# Shaping a minibinder against an archaeal isopropylmalate dehydratase subunit

The target is the small subunit of an archaeal 3-isopropylmalate dehydratase, an enzyme of leucine biosynthesis. The site is largely helical, combining nonpolar side chains with several arginines and a proline-containing loop.

Target sequence: MISGKVWKYGDHVNTDLIIPGRYLDNYDPKHLAAHAMEDLDPLFAKGVQMGDIILAGRNFGCGSSREQAPIALRSAGVSAVIAGSVARIFFRNAINVGLPVIICPEAGRILNNGDIAELDLGTGTLRNQCRGGEVHFAPLPSFLMDVLGSGGLVPYMRRRLDPSSR

Starting binder, 73 residues in three helices and their loops: GDKELESKIKELLKYLFKEWKGEYVKLVKKGKMTVKEAKEQLEVFAELFSEFDKSGEHKDIYKEIIKEIDKIV

Modelled complex:
């Protein structure tokens, strides 16, 4: 169960808006987090709390491939991204850093900026805790939740290959 | 050593793909996911696998994955 405050944005939030190119030379996760969303919402990085959720429209993460984009969001404390649709490259990079990405076109109908959302990945359930309302999305299979919980595909595979961890 | 580890990685990748495909097919059969959605997410797995295999030593696994994705109706 994921629960957090919603930061609501629109369509076509590209990777430059998620983490501006001028910050890519410093790969420190804290540096990236401090500038997350800066060119779209200058209040995000100083206002985001651990567990908060991004809600966006269509084509979240579009533009050039930028592994720093999901790193910036996760390091800022974002627990999940919910979007109407997501660029394949961003979805892949988010899995690699353990950031859940949920495709739920109906989410914007029940959630406003600042609302508290409850998100159950295994059942595919999204609720507005503040004002009520519930919508559904395609549940994440248990193996994908295990990959995300491990912090990505590589850490997951290292655990599976280590007989002592079982 | 290194060749034994790469063989174990190859077998684990084959196993994980079959498990991921199986779970997505179950969701499709339950009506909780469309065939299009399942194929798109399995293609993400193929891309992740391709990036993990920087040496190209597991290209046969990638080709097998693509063929299996194409079979999903």

Every structure here is modeled, and every binding outcome is a prediction rather than a measurement. Each trial makes replacements in the best design so far, called the baseline, and is judged against it.

## Trial 1: L12I

The replacement L12I is predicted to destabilize binding. Binder L12, in helix 1, rests against target M157, R160 and L161, whereas the variant cannot be placed reliably. Isoleucine is equally nonpolar, so its branching next to the backbone may be what suits this helical position poorly. Leucine stays.

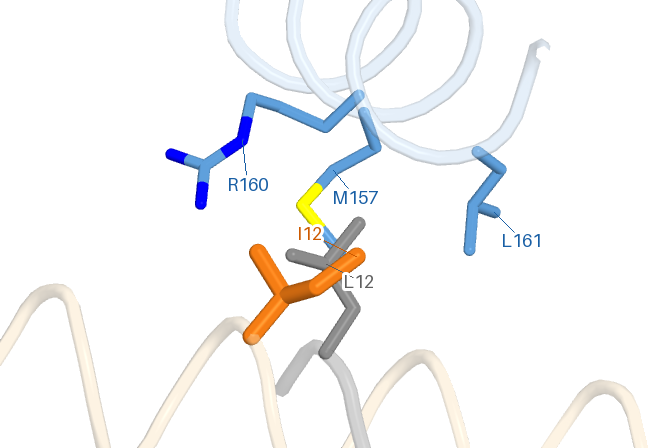
L12I beside target M157, R160 and L161, with the old side chain gray, the new one orange and target residues blue. In every panel, a dashed line is a polar contact in that particular model; the text counts only contacts that most of the models share.

## Trial 2: W20Y+K32F+E51K

The modeled outcome of W20Y+K32F+E51K is a loss of engagement, and the set is dropped. In the baseline, binder W20 meets target F143, K32 meets target P139, and E51 forms a salt bridge with target R92. The variant has no dependable pose. Lysine facing arginine could be repulsive, but the three effects cannot be separated.

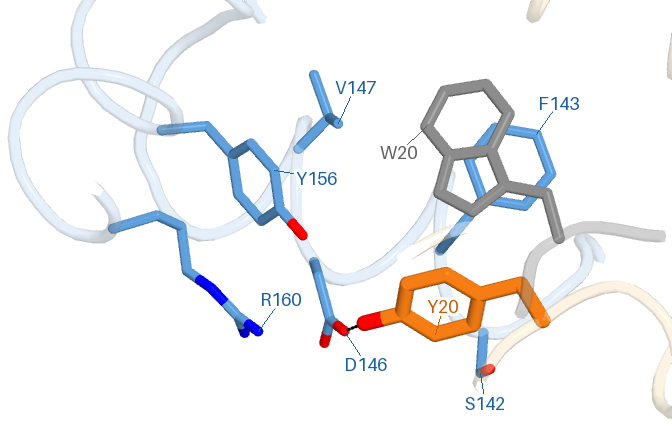
W20Y with nearby target residues, including F143, V147 and Y156.

## Trial 3: I65L

With I65L, predicted affinity rises, and the replacement enters the baseline. Neither residue at this helix 3 position makes a lasting contact with the target, so contacts do not explain the gain. Leucine's greater preference for helices may support the binder's fold.

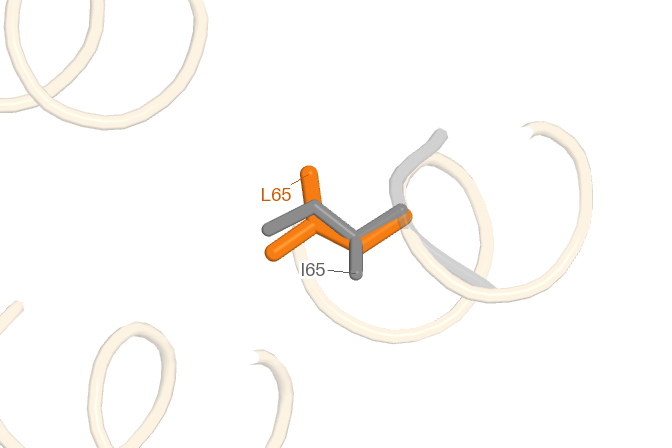
I65L, with no target residue near enough to draw.

## Trial 4: Y15H+Y24M+E51A

For Y15H+Y24M+E51A, the computed verdict is strongly destabilizing, and the baseline stands. Before the change, binder Y15 grazes target R160, Y24 lies against target P141 and F143, and E51 pairs with target R92. Afterward, no reliable complex emerges. Removing an aromatic surface and a charge pair together is a plausible cause.

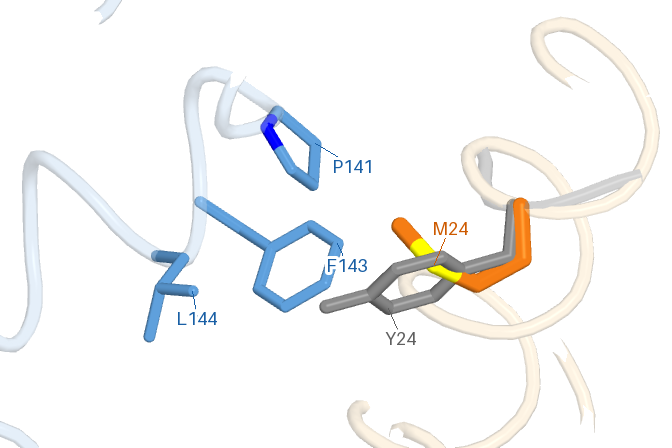
Y24M laid onto the earlier design's pose, beside target P141, F143 and L144.

## Trial 5: F52N

The expected outcome of F52N is weaker engagement, so phenylalanine stays. Binder F52, in helix 2, covers target V154 and M157. Asparagine instead hydrogen-bonds to target N96, while binder L48 picks up target L153. These additions apparently fail to repay the lost nonpolar packing.

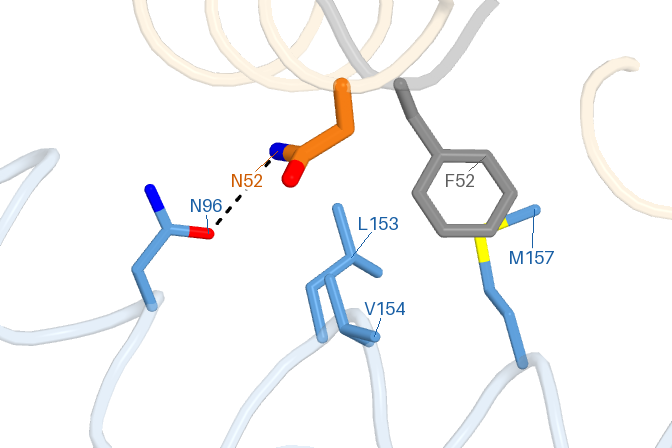
F52N among target N96, L153, V154 and M157.

## Trial 6: E43M+L48M

As a result of E43M+L48M, predicted affinity is gained, and both helix 2 replacements are kept. Binder position 43 gives up its salt bridge and now only brushes target R88. Binder M48 retains leucine's contacts with target R92 and I95 and adds L153, which binder F52 also reaches. Flexible methionine may fill this patch well enough to outweigh the lost charge pair, although neither replacement is tested alone.

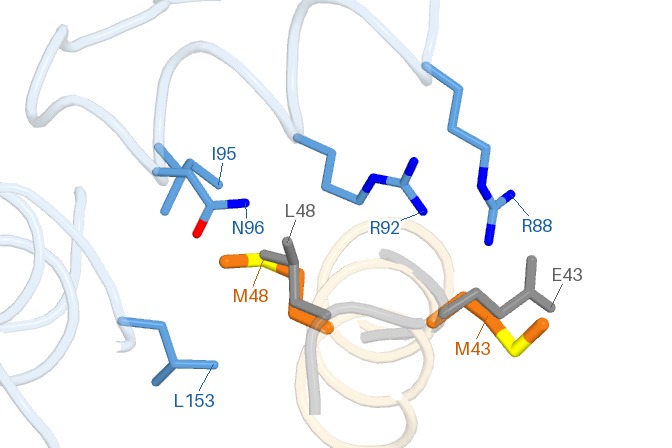
L48M and E43M with target R88, R92, I95, N96 and L153.

## Trial 7: Q41H+F52M+D53I

The change Q41H+F52M+D53I is modeled as stabilizing for binding and becomes the baseline. In helix 2, binder Q41 only skims target L144, whereas H41 sets its ring against target F91. Binder M52 keeps target L153 and M157 but loses V154, and binder F45 gains target I95. Loop position 53 has no steady target contact in either form. The new packing may account for the gain, but no single replacement can claim it.

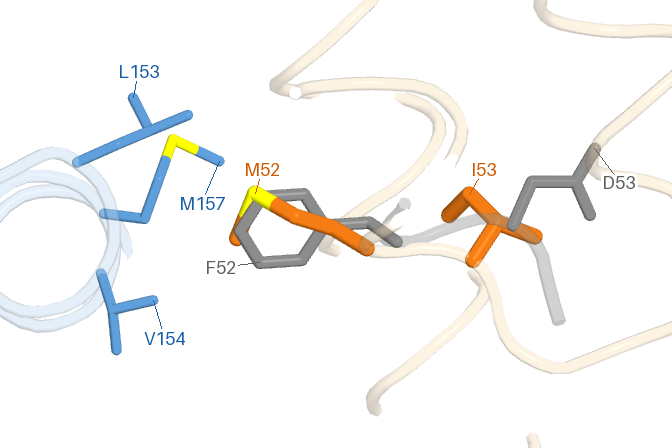
F52M and D53I with target L153, V154 and M157.

## Trial 8: M43F+F45M+E51V

The predicted outcome of M43F+F45M+E51V is a large loss of engagement, and none is retained. Binder position 43 remains marginal to target R88. Binder F45 spans target I95, F143 and L144, but methionine holds only L144. Valine at 51 cannot form the salt bridge to target R92, and binder I9 loses target L161. Thinner packing and the missing charge pair may both contribute.

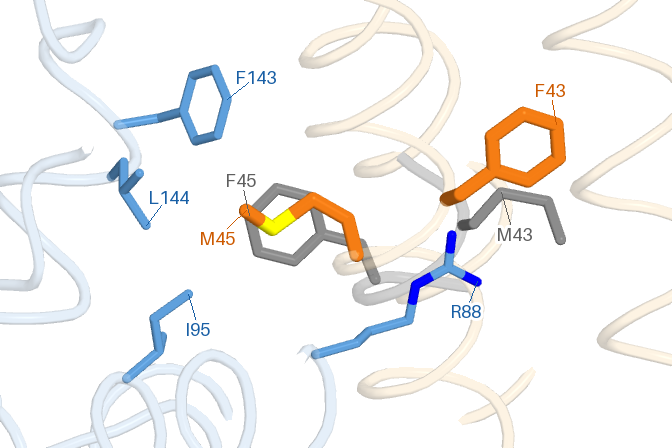
F45M and M43F with target R88, I95, F143 and L144.

## Trial 9: L5F+I9R+L16I

With L5F+I9R+L16I, computed affinity is essentially unchanged, and the baseline stays. In helix 1, positions 5 and 9 loosen their contact with target L161, and L12 loses target M157. In exchange, binder I16 adds target R160 to its M157 contact, E19 forms a salt bridge with R160, W20 gains target L153, and F49 gains M157. Gains and losses appear to cancel.

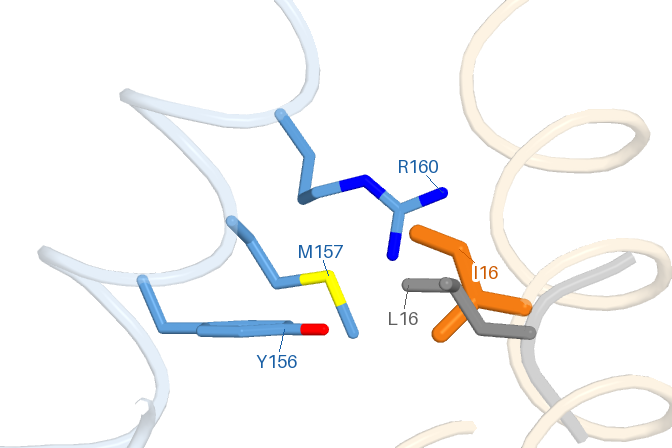
L16I beside target Y156, M157 and R160.

## Trial 10: M33K+M43Y+F45W

The set M33K+M43Y+F45W is predicted to destabilize binding severely and is discarded. In the baseline, loop residue M33 touches target A138, M43 grazes target R88, and F45 sits among target I95, F143 and L144. The variant finds no trustworthy placement. Tryptophan may be too bulky for that space, though the other replacements could also be responsible.

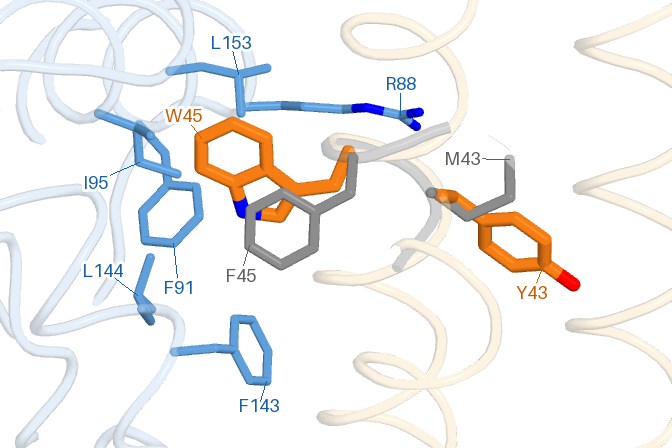
F45W and M43Y laid onto the earlier design's pose, with target residues including R88, I95, F143 and L144.

## Trial 11: E6K+L27H

The modeled outcome of E6K+L27H is poorer engagement, leaving the baseline intact. Binder position 6 makes no persistent target contact before or after. Further along helix 1, L27 lies against target P139 and P141, while histidine keeps only P141; binder I9 also loses target L161. The nonpolar proline rings probably suit leucine better than a polar side chain.

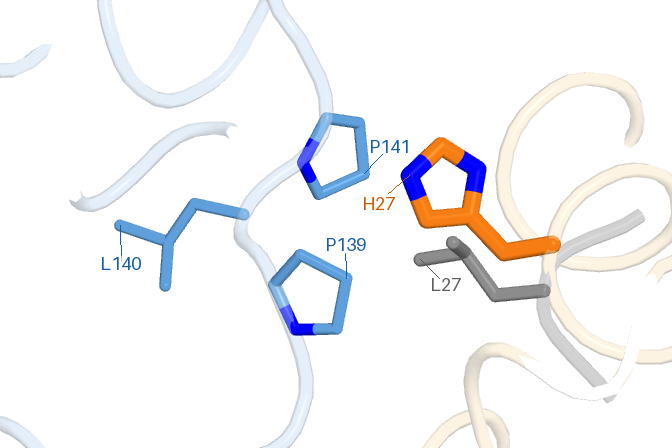
L27H beside target P139, L140 and P141.

## Trial 12: L13I+F45L

As a result of L13I+F45L, expected affinity increases, and both are carried forward. Their own contacts shrink: binder I13 only brushes target M157, against which leucine packs, and L45 keeps just target F143. Elsewhere, however, binder W20 gains target L153 and F49 gains M157. The pair may let neighboring aromatic side chains settle closer to the target.

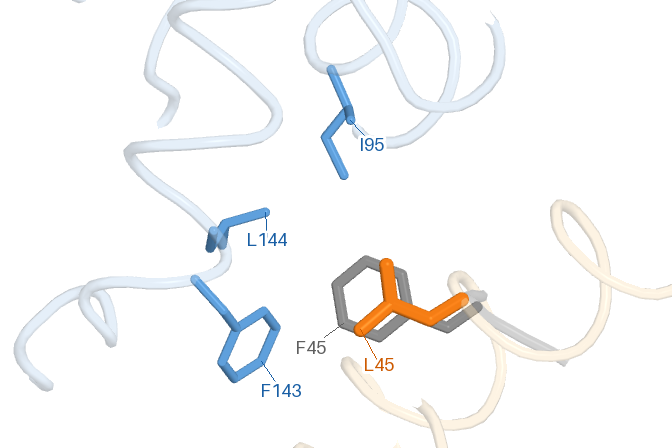
F45L with target I95, F143 and L144.

## Trial 13: W20H

For W20H, the computed verdict is strongly destabilizing, and tryptophan remains. From helix 1, binder W20 spans target F143, V147, L153 and Y156. Histidine packs only against F143 and hydrogen-bonds to Y156. Binder E23 and Y24 lose F143, although F49 gains it, and I9 loses target L161. New polar links, from binder E19 to target R160 and binder E23 to target S142, seem a poor substitute for the broad indole surface.

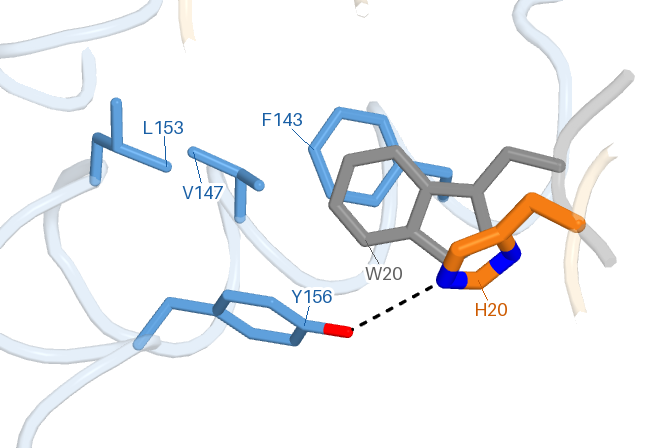
W20H among target F143, V147, L153 and Y156.

## Trial 14: L27A+E51D

The predicted outcome of L27A+E51D is much weaker engagement, and neither is kept. Alanine at binder position 27 no longer reaches target P141, while D51 preserves the salt bridge to target R92. Binder L45 loses target F143 as M48 gains target N96. Lost packing on the loop is a likely cost, but the shorter acid might also shift helix 2.

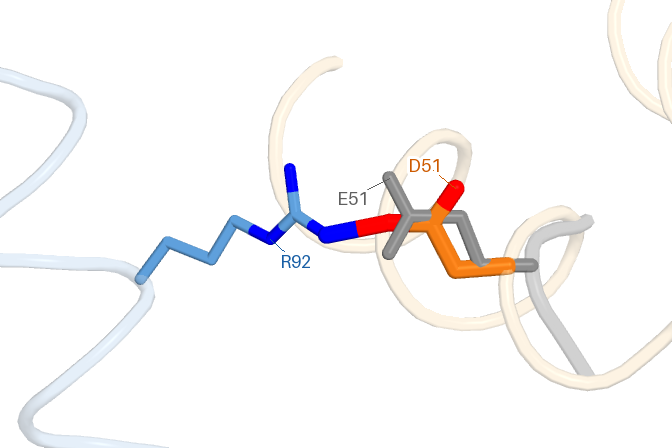
E51D beside target R92.

## Trial 15: F17L+W20F+G56I

With F17L+W20F+G56I, modeled affinity falls sharply, and the baseline holds. Binder positions 17 and 56 have no steady target contact in either design. Binder F20 retains target F143 but loses V147, L153 and Y156, and both E47 and E51 lose their salt bridges to target R92. Binder L16 gains target Y156 and M48 gains target N96, apparently too little compensation.

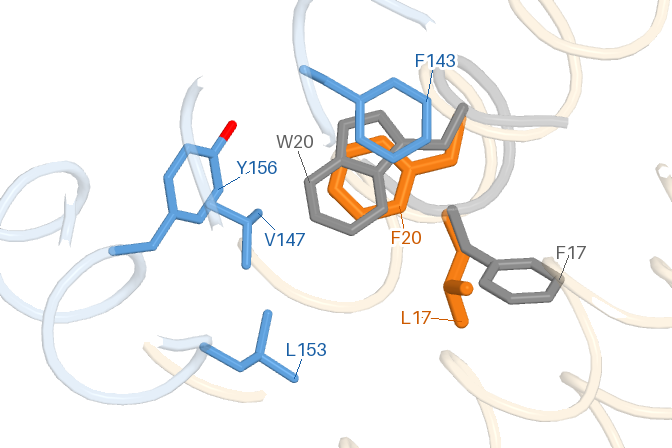
W20F and F17L with target F143, V147, L153 and Y156.

## Trial 16: K8R+W20F+L27H

The change K8R+W20F+L27H is predicted to destabilize binding and is set aside. Binder R8 hydrogen-bonds to the backbone of target L161, a residue that lysine only skims, and H27 touches target P139 as well as P141. Binder F20 again holds only target F143. The smaller ring is a reasonable suspect, though histidine at 27 also accompanies the loss in trial 11.

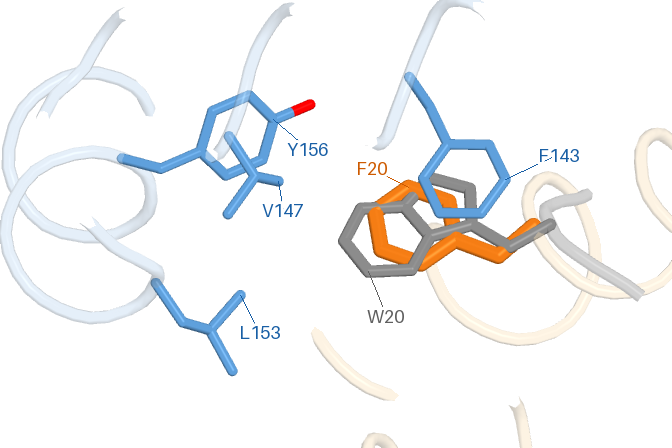
W20F among target F143, V147, L153 and Y156.

## Trial 17: L12E

The computed outcome of L12E is no appreciable change in engagement, so leucine is retained. Binder E12 still packs against target M157 and L161 and forms a salt bridge with R160, which binder L16 now touches too. Glutamate's methylene groups seem to stand in for leucine. Together with trial 1, this suggests that shape matters more here than charge.

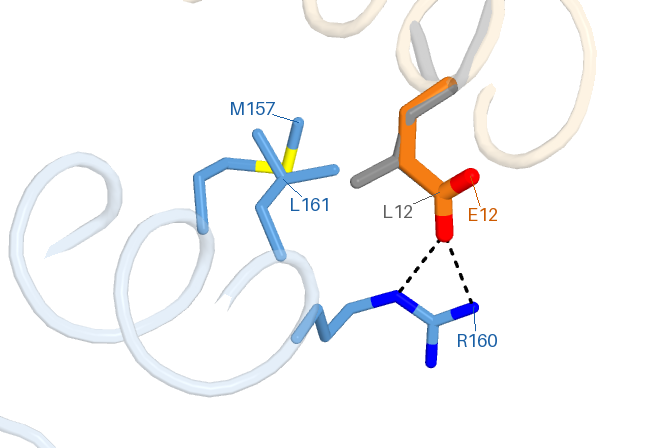
L12E beside target M157, R160 and L161.

## The resulting design

The best design is that of trial 12, carrying L13I+Q41H+E43M+F45L+L48M+F52M+D53I+I65L. Its predicted binding is far better than that of the starting binder, and its interface is modeled with confidence.

Final sequence: GDKELESKIKELIKYLFKEWKGEYVKLVKKGKMTVKEAKEHLMVLAEMFSEMIKSGEHKDIYKELIKEIDKIV

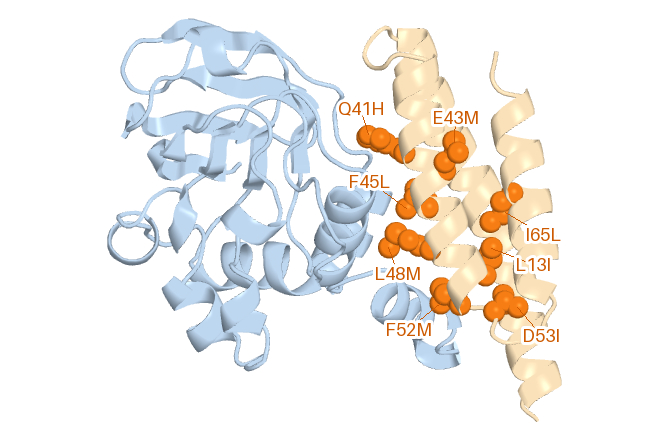
The final complex, with the target pale blue, the binder pale orange and side chains that differ from the start as orange spheres.

## What this target wants from a binder

The predictions favor broad nonpolar packing, with acidic partners for the target's arginines. On binder helix 1, the clearest preference is tryptophan at 20, covering target F143, V147, L153 and Y156. Binder Y24 and L27 cover target P141, while I9, L12 and L16 line the target stretch from M157 to L161. Position 12 accepts leucine or glutamate but disfavors isoleucine.

On helix 2, the favored arrangement sets H41 against target F91 and L45 against F143, with nonpolar V44, M48, F49 and M52 over the target surface that includes F91, I95, L153 and M157. Binder E47 pairs with target R88 and R92, and E51 with R92, whereas the acid at 43 is dispensable.

The models argue against smaller rings at binder position 20 and asparagine at 52, even where a hydrogen bond appears in return. Replacing Y24, L27 or E51, or putting methionine or tryptophan at 45, also accompanies weaker predicted binding, although that evidence comes only from combined replacements.